# Editing an antibody Fv against bone morphogenetic protein 3

Target, human bone morphogenetic protein 3: QWIEPRNCARRYLKVDFADIGWSEWIISPKSFDAYYCSGACQFPMPKSLKPSNHATIQSIVRAVGVVPGIPEPCCVPEKMSSLSILFFDENKNVVLKVYPNMTVESCACR

Starting binder: VH: EVQLVQSGAEVKKPGSSVKVSCKASGGTFSDYALSWVRQAPGQGLEWMGGIMIYLDHTNYAQKFQGRVTITADESTSTAYMELSSLRSEDTAVYYCARIDYKIGTLGIWGQGTLVTVSS VL: NFMLTQPHSVSESPGKTVTISCTRSSGNIGGEGVYWYQQRPGSAPTTVIYRNTNRPSGVPDRFSGSIDSSSNSASLTISGLKTEDEADYYCQSSDSSLLRRVFGGGTKLTVL

Co-folded model of the target and the binder:
């Protein structure tokens, strides 16, 4: 009880394409900040955890304890942004492709 | 368990083409990044190019640009390498190899396909 | 564009230690990772060192990798040599600016 779990929040993660063996396909970027969500969605959930109405009710039902086995809501991405990646096409021309949902901007309890 | 099984040995005449297959089992094929690496008799390893399925991209070594085509068929979990305008110097064992994400490099290799180009 | 240069052959007695060098002609060795492959006759290569110094699961700890920035080279060191270590060894790194995978010329290790 002196140590409380960390609340749901965005955590730093840098993805380096060389670390996953993709460097020979990607002109740019060589790495990007992907982030991830982790942490507790415990009752009572403050508004800063951005709970949905469903997550709030789930959290209350769990705290009441009349239904066994109800888990905490999940800490998941709320807002995400795209990543633009430069490649060569078959003719060695530079092309840009935009991949949605590559970076976490914010997290929420759902 | 992940395995790569390649098509059998080929004997080809100069000027023709060869298409080597590489069938994957295990894992999720859509996550694969595959390279083709060849080895002439008594020689070292030479990277030819590869395909990254997830991002749908192919890259070729400049030496082979224009002669090599690398493709994949997700419905059969099979990658292909086709080399055209064959010469005697193209006689080699051709390997497909996949990135092993535990180590970040080519960690899973097919058995190799001998292609002999006879004059 | 860079090359990776290895000695053509090395030999050493069982129980001894051998070092195989891999010198990069331009750019910094190890910056994009150096990988080492072992290839026995008639077989596909297998990885013995990844990302400069790491061993994959199942590779004996007598295999070690190192980087020497001053000579711009990587080394594979095999201690306690065994006859089953007799193989060809290749270093490999990527050229992320030209999007290519570069192999060294290979080194034949003979265990006498």

The site combines a largely helical stretch of the target, from Ala18 to Ile27, with strands carrying Phe87, Phe88, Lys92, Lys97 and Tyr99. Numbering is sequential along each chain. Binder residues are marked heavy-chain or light-chain, and unmarked residues are the target's.

All structures and binding outcomes here are computed predictions, untested by experiment. Each candidate is built on the current lead, initially the starting binder, and compared with it.

## Candidate 1

What would you expect from heavy-chain S35R + I99Y + light-chain L99N? Heavy-chain Ser35 grazes Glu24 and Trp25, and heavy-chain Ile99 rests on Gly21. Light-chain Leu99 nestles among Glu24, Trp25, Ile26 and Phe88.

Result: Expect much weaker binding. No reliable pose emerges, perhaps because two enlarged side chains crowd the helix while a hydrophobic contact is removed.

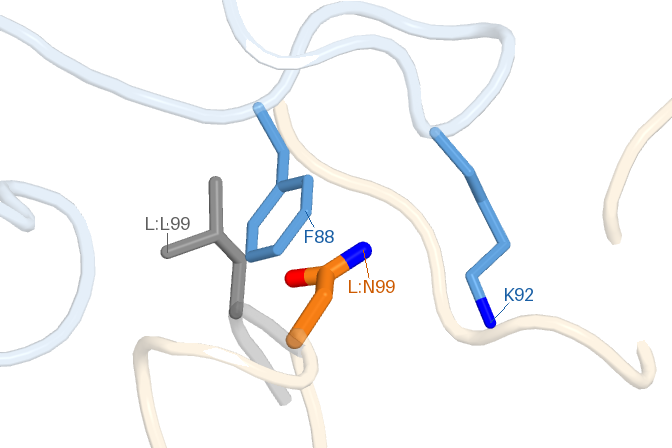
Light-chain L99N with target Phe88 and Lys92, the old binder overlaid on the new pose (old side chain gray, new orange, target blue). Only one of the repeated predictions is pictured each time, with dashes for its possible hydrogen bonds; the text follows the consensus of the predictions, so the two can differ.

## Candidate 2

Does heavy-chain H57W + I99M + light-chain L99Y impair binding? Heavy-chain His57 hydrogen-bonds to Trp25 and Lys97 and touches Phe87. Heavy-chain Ile99 meets Gly21, and light-chain Leu99 covers the Phe88 patch.

Result: Yes, predicted binding is severely impaired. The pose is uncertain, and the two larger rings may not fit.

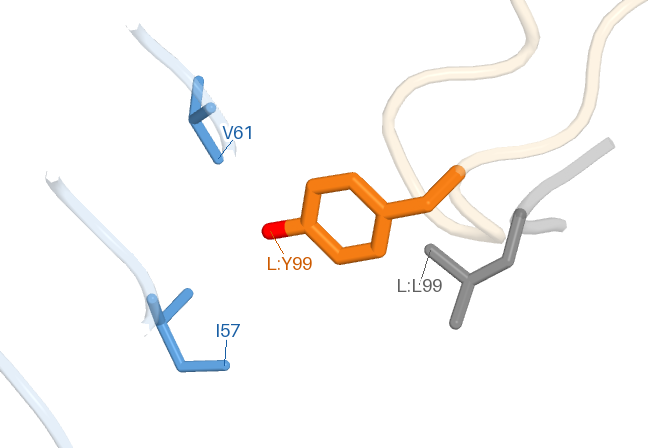
Light-chain L99Y with target Ile57 and Val61, the old binder overlaid on the new pose.

## Candidate 3

Does heavy-chain H57I + light-chain G33S + R100E cost us any binding? Heavy-chain His57, in CDR-H2, contacts Trp25, Phe87 and Lys97. Light-chain Gly33 has no stable contact, and light-chain Arg100 grazes Glu24.

Result: No, predicted binding gains greatly, and this becomes the current lead. Heavy-chain Ile57 gives up Lys97, keeps the backbone bond to Trp25 and lies against both Trp25 and Phe87. A branched hydrocarbon plausibly suits these rings. Neither new light-chain residue steadily touches the target, though either could contribute.

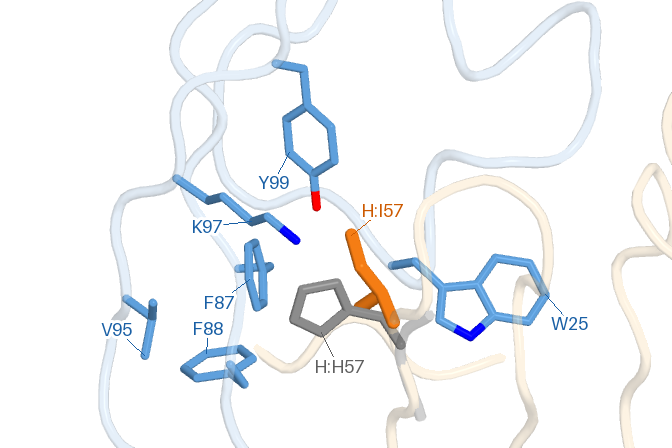
Heavy-chain H57I with target Trp25, Phe87 and Lys97.

## Candidate 4

Does heavy-chain M52N + Y101H + light-chain S94H improve binding? Heavy-chain Met52 touches Trp22 and Trp25, and heavy-chain Tyr101 contacts Ile20 and Trp22. Light-chain Ser94 has no steady partner.

Result: Yes, slightly, in the prediction, and the edits are kept. Heavy-chain Asn52 retains both tryptophans, and light-chain His94 brushes Ser23 and Glu24. Heavy-chain His101 adds a hydrogen bond to the Ile20 backbone, which may help.

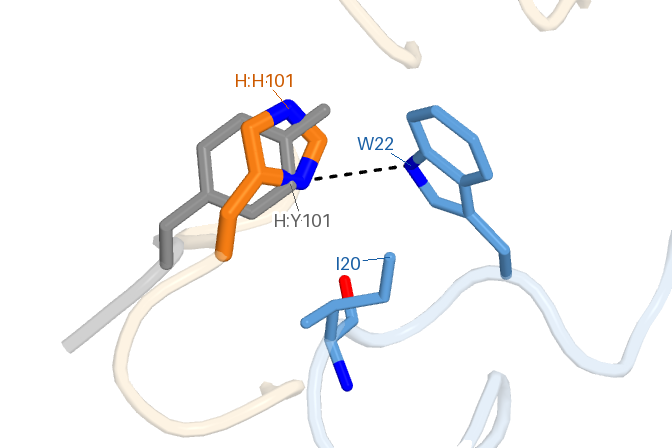
Heavy-chain Y101H with target Ile20 and Trp22.

## Candidate 5

Where does heavy-chain S35Y + I103R + light-chain L99K belong: stronger, weaker or unchanged? Heavy-chain Ser35 grazes Glu24, and heavy-chain Ile103 grazes Asp19. Light-chain Leu99 touches Glu24, Ile26, Ile27 and Phe88.

Result: A weaker predicted binder. Heavy-chain Tyr35 and light-chain Lys99 form new hydrogen bonds, but heavy-chain Gly50 and Ile57 lose their backbone bonds to Trp25. The added bulk may displace that tryptophan.

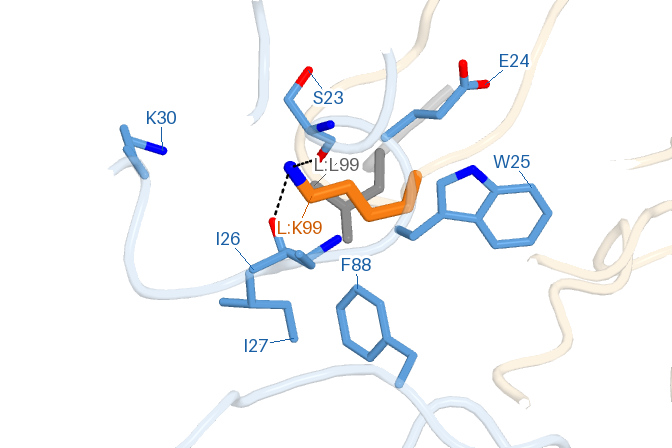
Light-chain L99K with target Ser23, Ile26 and Phe88.

## Candidate 6

Does heavy-chain I51M + N52F + light-chain R51K improve, impair or maintain binding? Heavy-chain Ile51 skims Trp25, heavy-chain Asn52 meets both tryptophans, and light-chain Arg51 bonds to the Asp19 backbone.

Result: It likely impairs modelled binding. Heavy-chain Phe52 still touches both tryptophans, but the Asp19 bond and both backbone bonds to Trp25 disappear. The rigid ring may push CDR-H2 out of position.

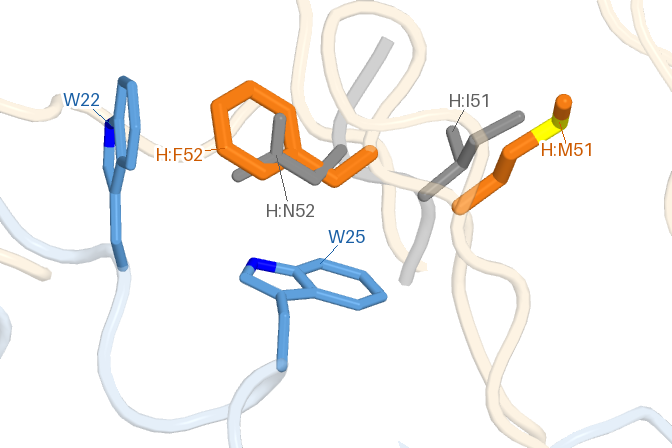
Heavy-chain I51M + N52F with target Trp22 and Trp25.

## Candidate 7

What would you expect from heavy-chain H101Y + G104A + light-chain N28S? In CDR-H3, heavy-chain His101 bonds to Ile20 and Trp22, while heavy-chain Gly104 hardly reaches Asp19, Ile20 and Gly21. Light-chain Asn28 has no lasting contact.

Result: Expect slightly stronger binding, making this the current lead. Heavy-chain Tyr101 leans on Ile20 and keeps the Trp22 bond. Heavy-chain Ala104 settles against Asp19 and Ile20, its methyl group possibly filling a small gap.

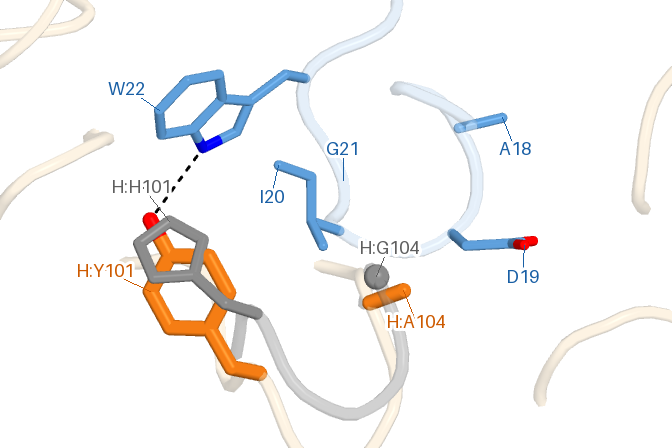
Heavy-chain H101Y + G104A with target Asp19, Ile20 and Trp22.

## Candidate 8

Does heavy-chain N52L + Y101H + light-chain E32D impair binding? Heavy-chain Asn52 touches both tryptophans, and heavy-chain Tyr101 meets Ile20 and Trp22. Light-chain Glu32 has no stable partner.

Result: No, predicted binding is left intact, and the current lead stays. Heavy-chain Leu52 keeps both tryptophans, and heavy-chain His101 regains the Ile20 backbone bond. Packing lost elsewhere may offset that gain.

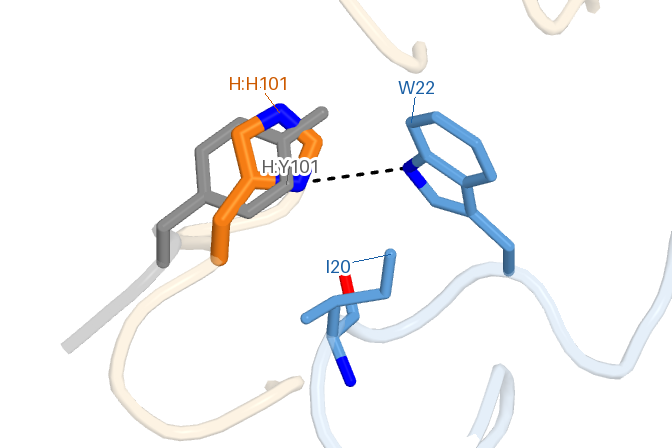
Heavy-chain Y101H with target Ile20 and Trp22.

## Candidate 9

Does heavy-chain L55Y + light-chain L99I + R101Y cost us anything? Heavy-chain Leu55 contacts Trp22, Ile26 and Tyr99. In CDR-L3, light-chain Leu99 spans Glu24 through Ile27 and Phe88, while light-chain Arg101 forms a salt bridge with Glu24.

Result: Yes, much of the predicted binding is lost, and no dependable pose remains. Tyrosine cannot replace the salt bridge, which may matter, as may replacing either leucine.

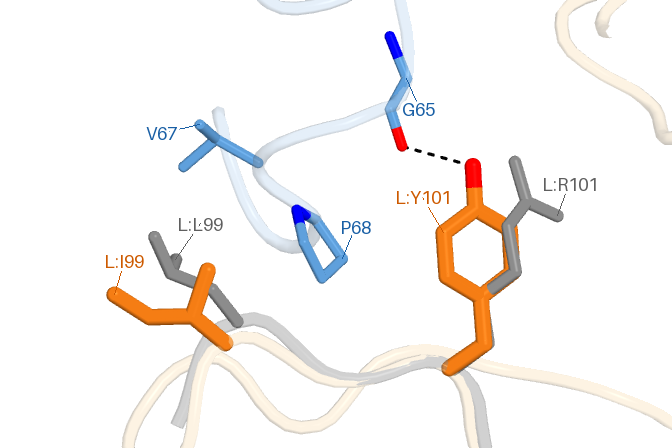
Light-chain L99I + R101Y with target Gly65, Val67 and Pro68, the old binder overlaid on the new pose.

## Candidate 10

Does heavy-chain I51V + D56Q + I99L improve binding? Heavy-chain Ile51 brushes Trp25, heavy-chain Asp56 brushes Lys97, and heavy-chain Ile99 rests on Gly21.

Result: No, the prediction is roughly neutral, and the edits are dropped. Each replacement keeps its predecessor's contact, suggesting that these positions tolerate modest changes.

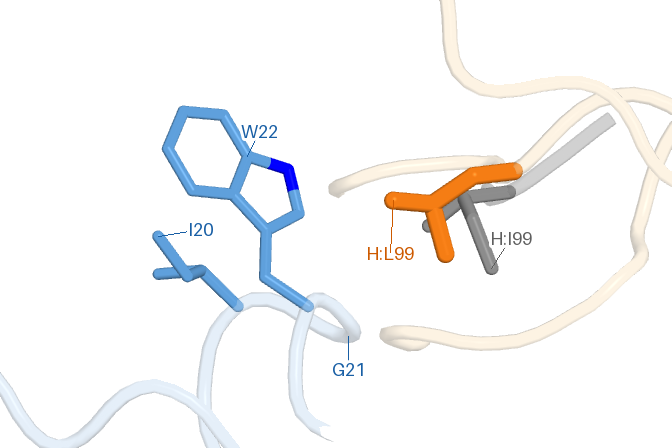
Heavy-chain I99L with target Ile20, Gly21 and Trp22.

## Candidate 11

Which bin fits heavy-chain S35H + I57Y + light-chain L99Y: stronger, weaker or unchanged? Heavy-chain Ser35 now hydrogen-bonds to Glu24, heavy-chain Ile57 touches Trp25 and Phe87, and light-chain Leu99 covers the Phe88 patch.

Result: A far weaker predicted binder. Heavy-chain Tyr57 gains bonds to the strand backbone, but heavy-chain His35 lacks the Glu24 bond and light-chain Tyr99 loses Trp25 and Ile26. Bonds to Lys92 also vanish, so the larger rings may shift the binder.

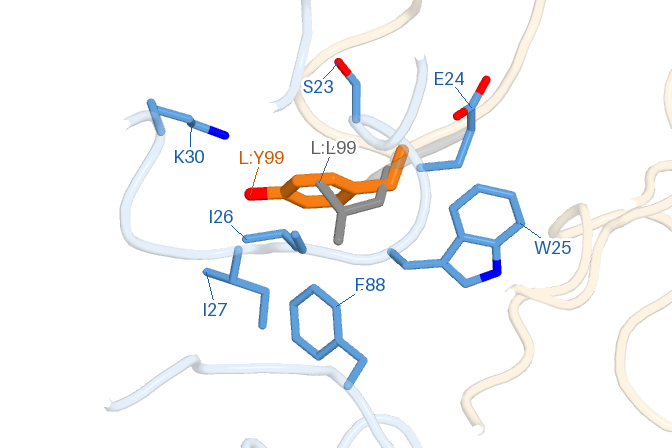
Light-chain L99Y with target Trp25, Ile26 and Phe88.

## Candidate 12

Would heavy-chain G50L + A104S + light-chain L99W improve, impair or maintain binding? The heavy-chain Gly50 backbone bonds to Trp25, heavy-chain Ala104 meets Asp19 and Ile20, and light-chain Leu99 lies between the helix and Phe88.

Result: It likely impairs computed binding severely. Without a trustworthy pose, crowding near Trp25 is only a guess at the cause.

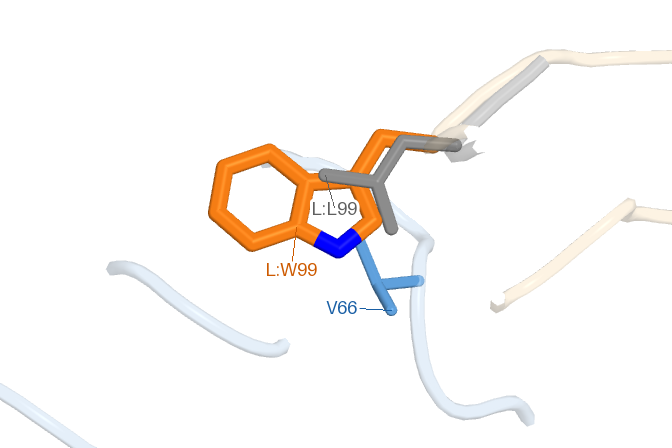
Light-chain L99W with target Val66, the old binder overlaid on the new pose.

## Candidate 13

What would you expect from heavy-chain I51W + A104L + light-chain H94R? Heavy-chain Ile51 skims Trp25, heavy-chain Ala104 touches Asp19 and Ile20, and light-chain His94 grazes Ser23 and Glu24.

Result: Expect much weaker binding. The new heavy-chain residues keep the same partners. Light-chain Arg94 bonds to the Ser23 backbone but approaches the likewise positive Lys30. Repulsion, extra bulk or both may be responsible.

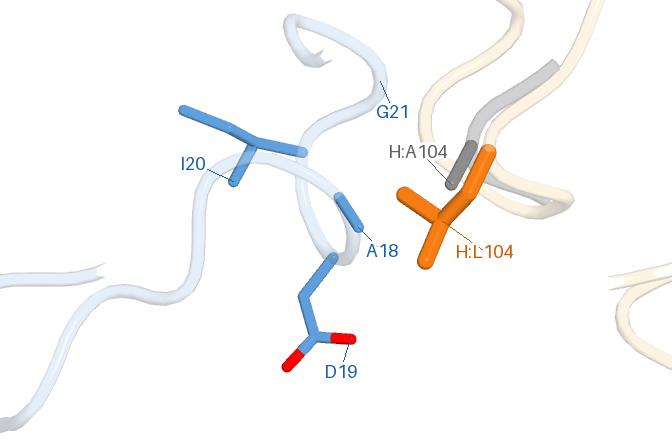
Heavy-chain A104L with target Asp19 and Ile20.

## Candidate 14

Does heavy-chain N52L + Y101H + T105A impair binding? Heavy-chain Asn52 meets both tryptophans, heavy-chain Tyr101 contacts Ile20 and Trp22, and heavy-chain Thr105 has no steady partner.

Result: No, predicted binding is about the same, and the current lead stays. Heavy-chain His101 bonds to the Ile20 backbone instead of Trp22, and some packing against Ile20 and Ile26 fades. Gains and losses appear to balance.

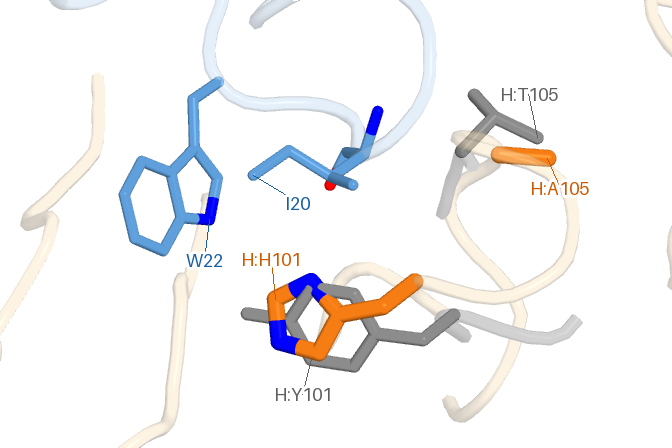
Heavy-chain Y101H + T105A with target Ile20 and Trp22.

## Candidate 15

Does heavy-chain N52L + Y54A + Y101H cost us any binding? All three old residues contact Trp22, with heavy-chain Asn52 also reaching Trp25 and heavy-chain Tyr101 reaching Ile20.

Result: No cost; predicted binding holds, though the edits are not kept. All three replacements still touch Trp22, so the ring of heavy-chain Tyr54 seems dispensable in this combination.

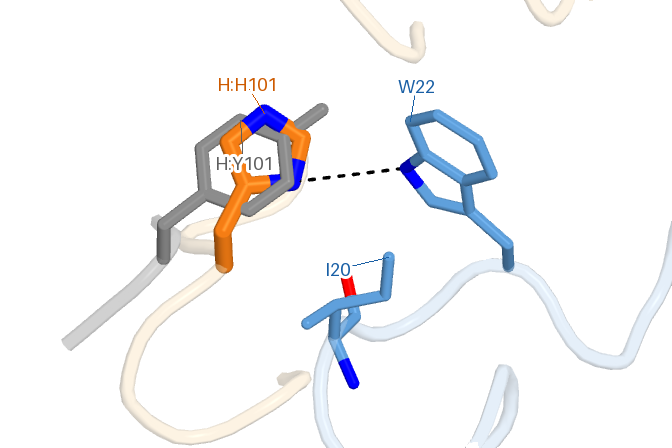
Heavy-chain Y101H with target Ile20 and Trp22.

## What the predictions favor

The best design is candidate 7, which also inherits edits from candidates 3 and 4 and is predicted to bind far better than the start. Its net edits are heavy-chain M52N + H57I + G104A and light-chain N28S + G33S + S94H + R100E.

Final binder: VH: EVQLVQSGAEVKKPGSSVKVSCKASGGTFSDYALSWVRQAPGQGLEWMGGINIYLDITNYAQKFQGRVTITADESTSTAYMELSSLRSEDTAVYYCARIDYKIATLGIWGQGTLVTVSS VL: NFMLTQPHSVSESPGKTVTISCTRSSGSIGGESVYWYQQRPGSAPTTVIYRNTNRPSGVPDRFSGSIDSSSNSASLTISGLKTEDEADYYCQSHDSSLLERVFGGGTKLTVL

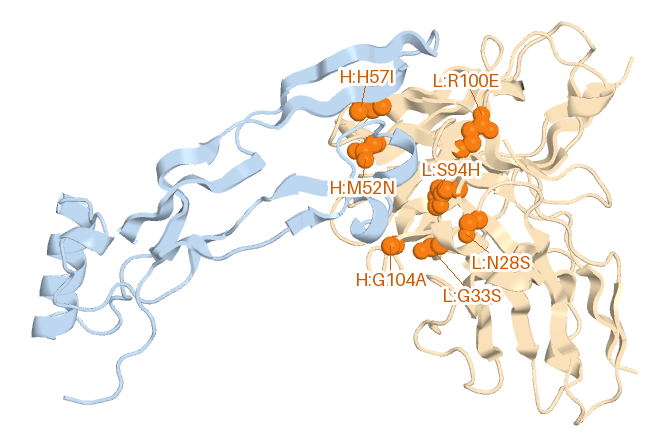
The final complex, with the target pale blue, the binder pale orange and side chains that differ from the start as orange spheres.

No edit is tested alone, so preferences at single positions are inferences. The predictions favor hydrophobic cover for the target's aromatic residues from heavy-chain Leu55 and Ile57, with backbone bonds to Trp25 from heavy-chain Gly50 and Ile57. Glu24 pairs with light-chain Arg101 and the small heavy-chain Ser35. Near Ile20, alanine suits heavy-chain 104, and tyrosine or histidine serves at heavy-chain 101.

The predictions also favor keeping light-chain Leu99, since every candidate replacing it fares worse. They argue against bulk at heavy-chain 35 and 50, large rings at heavy-chain 52 and 57, and positive charge beside Lys30.